Mutating a nanobody against the toxin RelE

The target, addiction module toxin RelE from Candidatus Saccharibacteria: MNYSRVPEFEKDVKALKKRVRSLEGDLERAKHLIEALYGHPDAGQAEFKKLFLAGKKATVLTKTGAVEVVKMRLDTDTDSYRGKLRLVFAVAVDKAEVSFIELYSKNDKPREDQRRLRRYDA

The starting binder, a 124-residue nanobody: QVQLVESGGSLVQPGGSLRLSCAASGRFSSLEFMGWFRQAPGKEREFVAAIDWDGGATNYADSAKGRFTLSRDNTKNTVYLQMNSLKPDDTAVYYCAALAEVREGGSEKAFAYWGQGTQVTVSS

The predicted pose of the binder on its target:
């Protein structure tokens, strides 16, 4: 799949990097998990995608046509941020595209920025 | 690189109980999800139950809710499926499945792994 970052996401990374030393590694692992769940036609992985979305690890924020906007818990090796990080991405499986939209800590705010989601409104 | 070994499949009468187990072994960095699927003759493989290894949250198919309980032993990388009030419709090969992170090409990657299956037969 093709991965991109919106400009606002790049600012999020810059702001969190000083506090979350493992952040770039944490994001790389998240990209590999997204690739495994969305990028391969393996039937077992397709079933685990259903659990990823229905379980406590992620939720669909909105869906517009073939694009889903997903919020996931971002696992981190930085102990003080364990369980606190949230990653928002948009995935278009039919186009093999993933766009990273937002990264935030629950320490800083309770939920995602709805203004960043407006381009995905139906 | 990752091997899943199921056990506990057997012949049992309707209303009976069975406990399936599956142990993950081999070279992997972490588990993401582990659980059970089943396939009856002439049917598609269907989801039964799975556990999110981080935090231990469980999810069940509607056909399993209230009758089956999934549990784990973190120290043995093992899941257990306790199946109660078994019905003939539960007859199937039960497959263990896991999504595990494995280091490949200098980076962590997640892959799906499947066991060989264990036969459960519910018949009078």
């Amino acid at each position: 799949m093709n991965y991109s970052r919106v400009p606002e996401f790049e600012k999020d990374v810059k702001a969190l990097k000083k506090r979350v030393r493992s952040l770039e590694g944490d994001l790389e692992r998240a990209k590999h998990l997204i690739e495994a769940l969305y990028g391969h036609p393996d039937a077992g992985q397709a079933e685990f995608k259903k659990l990823f979305l229905a379980g406590k690890k992620a939720t669909v924020l909105t869906k517009t046509g073939a694009v889903e906007v997903v919020k996931m818990r971002l696992d981190t090796d930085t102990d003080s941020y364990r369980g606190k990080l949230r990653l928002v991405f948009a995935v278009a499986v039919d186009k093999a595209e993933v766009s990273f939209i937002e990264l935030y800590s629950k320490n800083d705010k309770p939920r995602e920025d709805q203004r960043r989601l407006r381009r995905y409104d139906a | 690189q990752v091997q899943l070994v199921e056990s506990g499949g057997s012949l049992v009468q309707p209303g009976g109980s069975l406990r399936l187990s599956c142990a993950a072994s081999g070279r992997f960095s972490s588990l993401e999800f582990m659980g059970w699927f089943r396939q009856a003759p002439g049917k598609e493989r269907e989801f039964v139950a799975a556990i999110d290894w981080d935090g231990g949250a469980t999810n069940y198919a509607d056909s399993a809710k209230g009758r089956f309980t999934l549990s784990r032993d973190n120290t043995k990388n093992t899941v257990y499926l306790q199946m109660n009030s078994l019905k003939p419709d539960d007859t199937a090969v039960y497959y263990c499945a896991a999504l595990a992170e494995v280091r490949e090409g200098g980076s962590e990657k997640a892959f799906a792994y499947w066991g060989q299956g264990t036969q459960v037969t519910v018949s009078s």

The site was a mostly helical surface spanning target E28 to F52, with loop residues D42, A43, K57 and D75 alongside. Numbering runs sequentially along each chain and follows no antibody scheme. All structures and effects described here came from computational prediction, and none was measured. Each trial was compared with the parent sequence, meaning the best design up to that point.

Trial 1 made D52W/N59M in CDR2, where D52 formed a salt bridge with target K57 and N59 lay against target L51. The pair was predicted to be harmful. No reliable binding arrangement emerged. Tryptophan cannot replace a negative charge beside a lysine, a plausible cause, although N59M may have contributed.

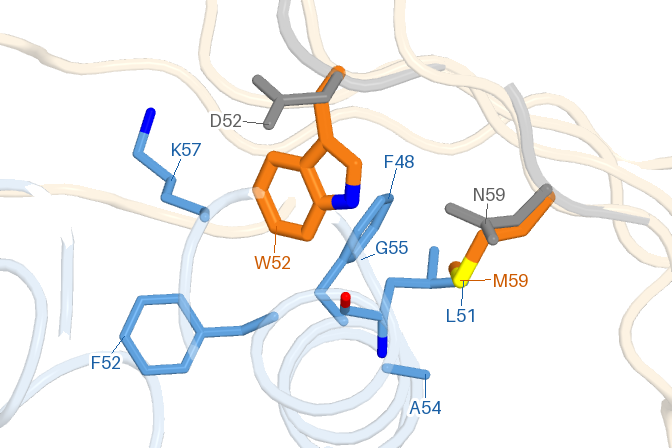
D52W/N59M overlaid on the parent's pose near target L51 and K57, with old side chains gray, new ones orange and target residues blue. Here and below, any dashes link polar atoms that lie close in one sampled model; the text goes by what most predictions agree on, which may be fewer bonds.

Trial 2 combined A97F/A110R in CDR3. A97 rested against target F48, while A110 grazed target L33, A36 and Q45. The prediction was that this was damaging, and the nanobody could not be placed with confidence. Either large side chain might have crowded a space that suited alanine.

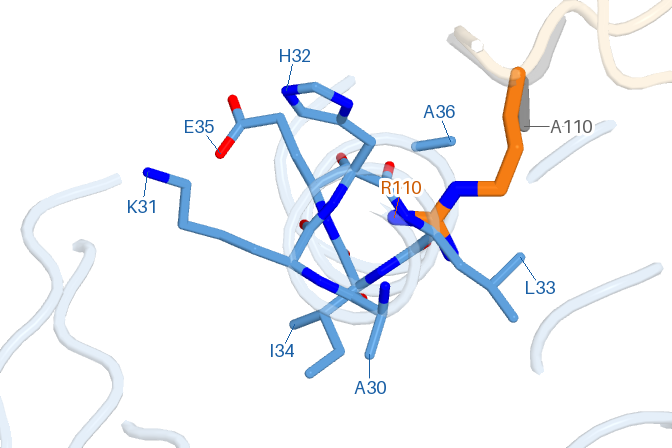
A110R overlaid on the parent's pose near target H32, L33 and A36.

In trial 3, A97F/K109N again changed the alanine beside target F48, along with a CDR3 lysine that brushed target H32. This too was predicted to be harmful, with an uncertain pose. A97F was common to both setbacks, which suggested limited room at 97, but it was never tested alone.

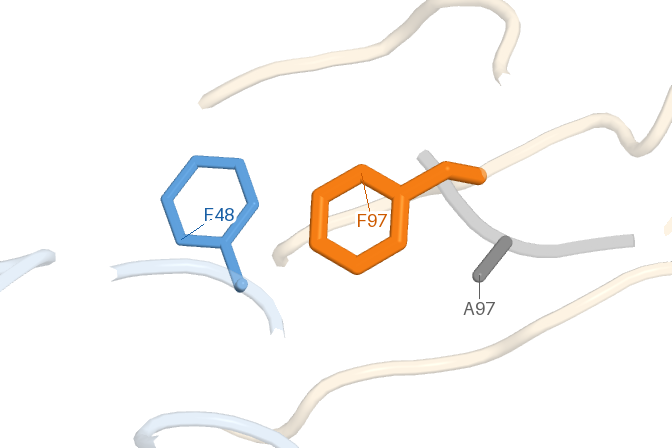
A97F beside target F48.

Trial 4 was L99E, at a CDR3 leucine in contact with target F48. It was predicted to be severely damaging and left no dependable pose. A carboxylate is costly to strip of water, and an aromatic face probably offered little in return.

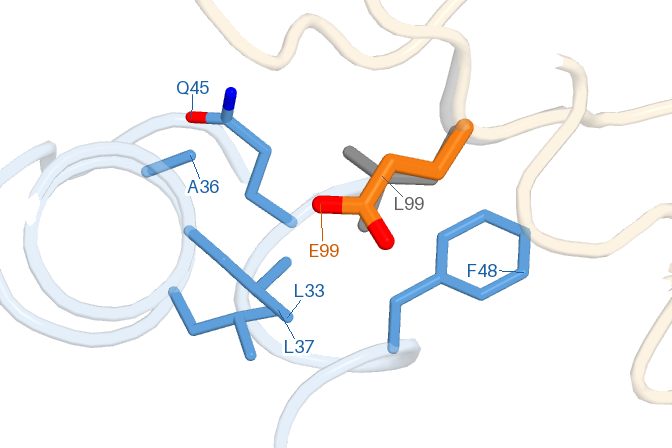
L99E overlaid on the parent's pose near target L33, L37 and F48.

Trial 5, A50K, changed a CDR2 alanine that sat against target L51. The lysine was predicted to be harmful. The complex could not be modelled convincingly, perhaps because a long, charged side chain fitted poorly into a close nonpolar contact.

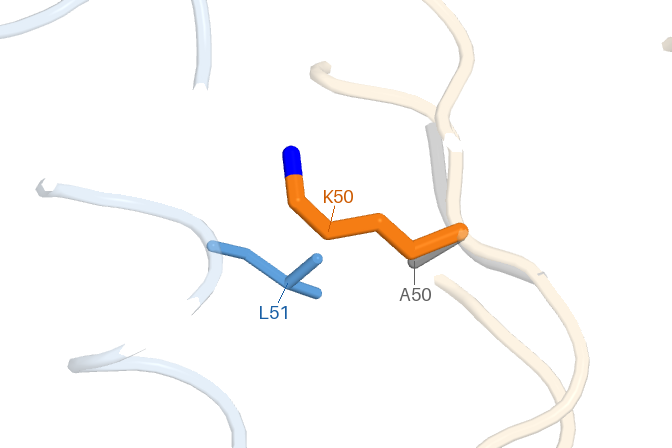
A50K overlaid on the parent's pose beside target L51.

Trial 6 made A50G/A112F, altering that same contact with target L51 and a CDR3 alanine lying against target G44 and Q45. The combination was predicted to be harmless but no improvement, so it was not kept. G50 only skimmed L51, F112 reached target A36 and F48, and binder L99 lost its contact with F48. Position 112 evidently had room for a ring, though gains there may have been offset by the losses.

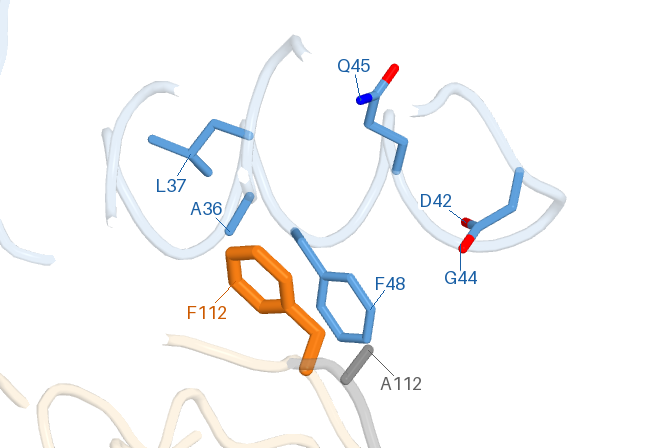
A112F among target A36, G44, Q45 and F48.

Trial 7, A97L/L99V, enlarged one neighbor of target F48 and shortened another. The exchange was predicted to be damaging, and no trustworthy pose resulted. Both new residues were hydrophobic, so shape probably mattered as well as nonpolar character.

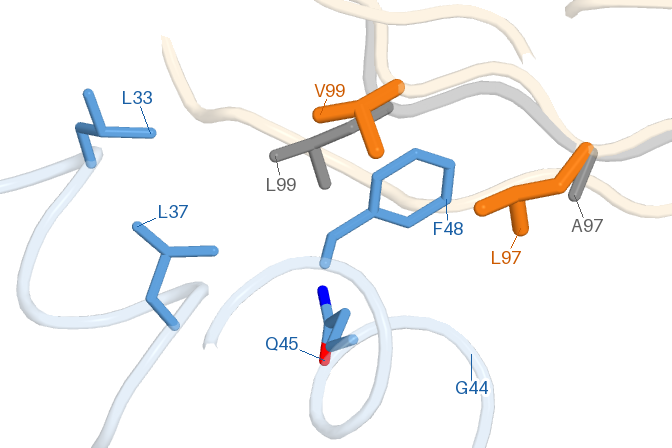
A97L/L99V overlaid on the parent's pose near target L37 and F48.

Trial 8 introduced D52Q/L99F, at the salt bridge to target K57 and the leucine touching target F48. Together they were predicted to be harmful. With the placement uncertain, the lost charge and the bulkier ring both remained possible causes.

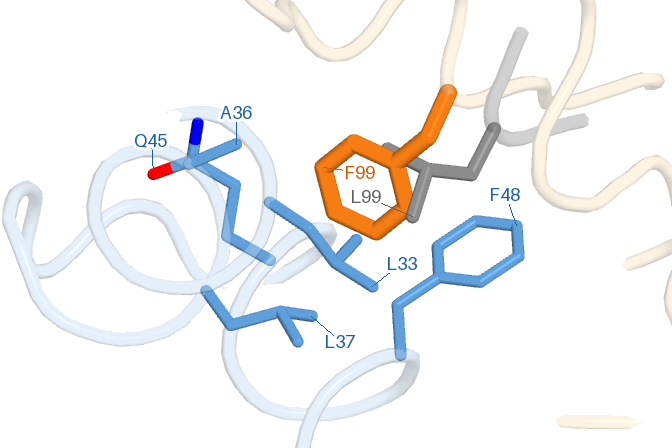
L99F near target L33, L37 and F48.

Trial 9 was K109R, at the lysine that lightly touched target H32. It was predicted to be tolerated, with no real gain, and the parent sequence stayed. Arginine made the same faint contact, as might be expected of a swap that preserved charge at a peripheral position.

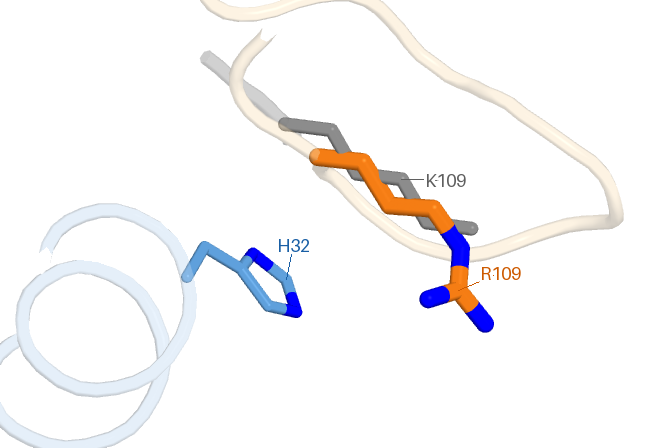
K109R beside target H32.

Trial 10 returned to the leucine against target F48 with L99Q. This was predicted to be very harmful, and the pose was again unreliable. Uncharged glutamine fared much as glutamate had, which suggested that losing the hydrophobic side chain mattered more than adding a charge.

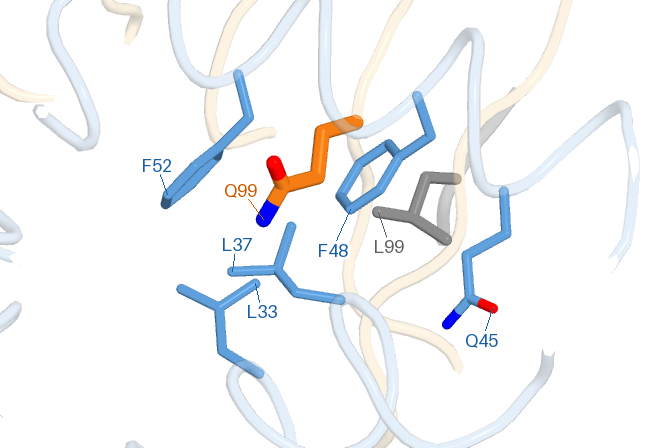
L99Q near target L33, L37 and F48.

Trial 11 paired F33W/N59Y. F33, in CDR1, contacted target F48, F52 and K57, and N59 touched target L51. The two larger side chains were predicted to be damaging. No firm pose was found; crowding was a possible reason, but could not be assigned to either position.

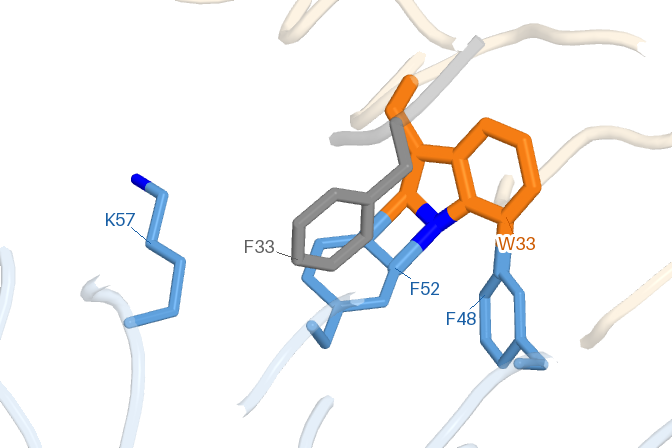
F33W near target F48, F52 and K57.

Trial 12, N59Y/S107A, changed the asparagine on target L51 and a CDR3 serine that just reached target H32. It was predicted to be harmful and gave no credible arrangement. All three variants with a bulkier residue at 59 had lost ground, hinting at a size limit, though each carried a second mutation.

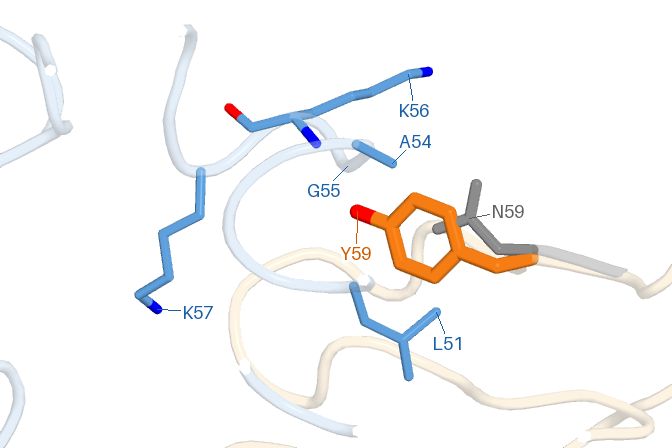
N59Y overlaid on the parent's pose near target L51 and K57.

Trial 13 was A112M, at the alanine against target G44 and Q45. It was predicted to be highly advantageous and became the parent sequence. Methionine kept both contacts and added target F48, probably by filling space that alanine left empty. The surrounding interface shifted too. Binder A50 traded target L51 for F48, framework F47 traded L51 for target E47, and framework F37 gained target G44, while binder E108 lost a backbone hydrogen bond involving target H32.

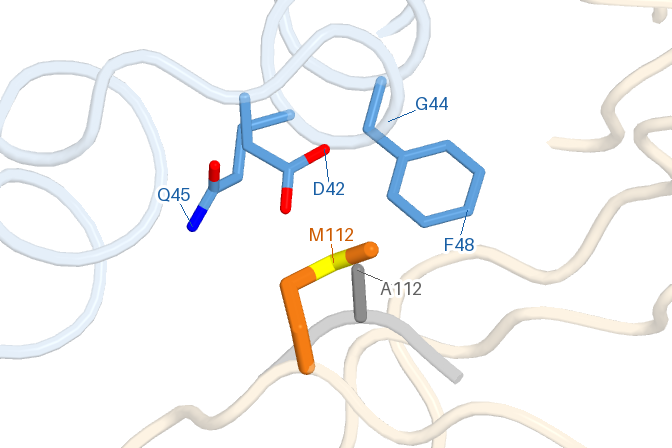
A112M near target G44, Q45 and F48.

Trial 14 applied F33I/M112Y to this new parent, in which F33 touched target F48, L51, F52 and K57, and M112 touched target G44, Q45 and F48. The result was predicted to be strongly damaging. I33 retained only F48 and L51. Y112 hydrogen-bonded to the backbone of target A36 and lay against A36, Q45 and F48. Elsewhere, binder D54 lost a salt bridge to K57, and binder E101 lost contact with target R29. Removing the ring at 33 may have loosened the region around K57, but this trial could not separate the two mutations.

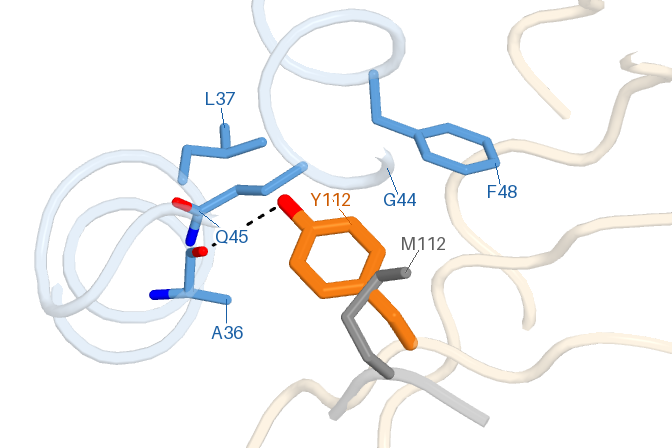
M112Y near target A36, Q45 and F48.

Trial 15 made A57L, at a CDR2 alanine that barely reached target L51. It was predicted to be harmless, without benefit, and was not carried forward. Leucine settled against target L51 and A54, but binder N59 lost its hold on L51, so one contact seemingly just replaced another.

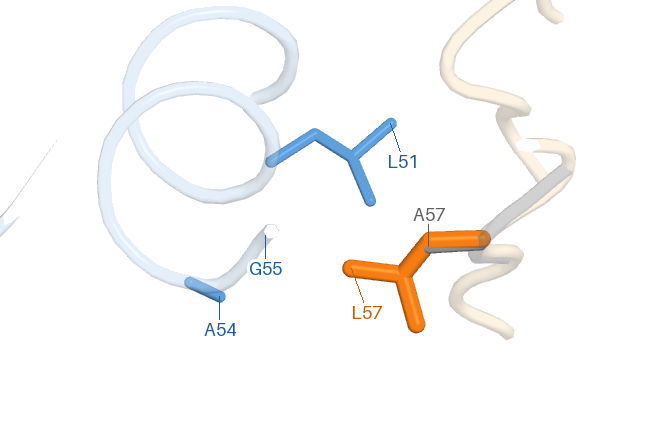
A57L near target L51 and A54.

Trial 16 combined E108L/M112Y. In CDR3, E108 lay against target R29, and M112 against target G44, Q45 and F48. The pair was predicted to be helpful and was kept. L108 still contacted R29, and binder E101 now formed a salt bridge with that arginine. Y112 hydrogen-bonded to the backbone of target A36 and touched target A36, D42, G44, Q45 and F48. Framework W114 gained a hydrogen bond to D42 and a contact with target A43. Tyrosine plausibly suited this spot by offering both a broad ring and a hydroxyl, although neither mutation was isolated. Its presence here made F33I the likelier cause of the loss in trial 14.

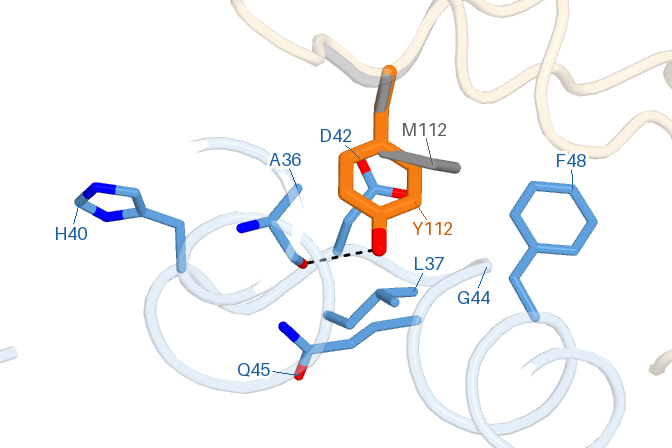
M112Y among target A36, D42, G44, Q45 and F48.

The best design carried E108L/A112Y relative to the start, was predicted to be far better, and had a confidently modelled interface. Its sequence: QVQLVESGGSLVQPGGSLRLSCAASGRFSSLEFMGWFRQAPGKEREFVAAIDWDGGATNYADSAKGRFTLSRDNTKNTVYLQMNSLKPDDTAVYYCAALAEVREGGSLKAFYYWGQGTQVTVSS

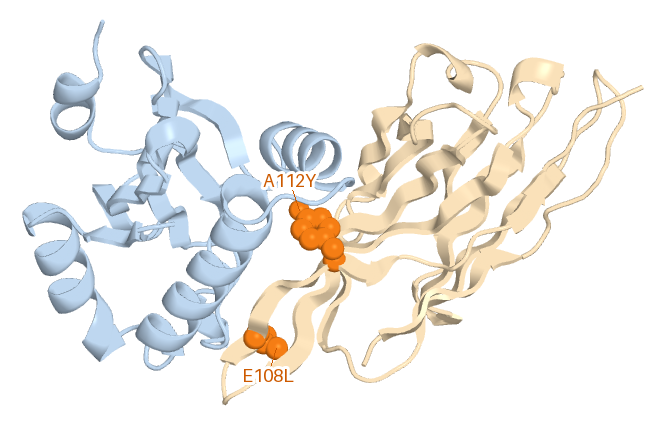
The final complex, with the target pale blue, the binder pale orange and the side chains that differ from the start as orange spheres.

Overall, the predictions favored nonpolar packing around target F48, supplied by binder F33, A50, L99 and a large side chain at 112. Methionine at 112 gave the one large, isolated gain, and tyrosine alongside L108 improved on it. Charged partners flanked this core, with binder E32, D52 and D54 pairing with target K57, and binder E101 with target R29.

The predictions most clearly disfavored glutamate or glutamine at binder position 99 and lysine at 50. More tentatively, since the evidence came from paired mutations, they favored keeping phenylalanine at 33, the negative charge at 52, and the modest size of A97 and N59. Mutations at binder positions 57 and 109 made little predicted difference.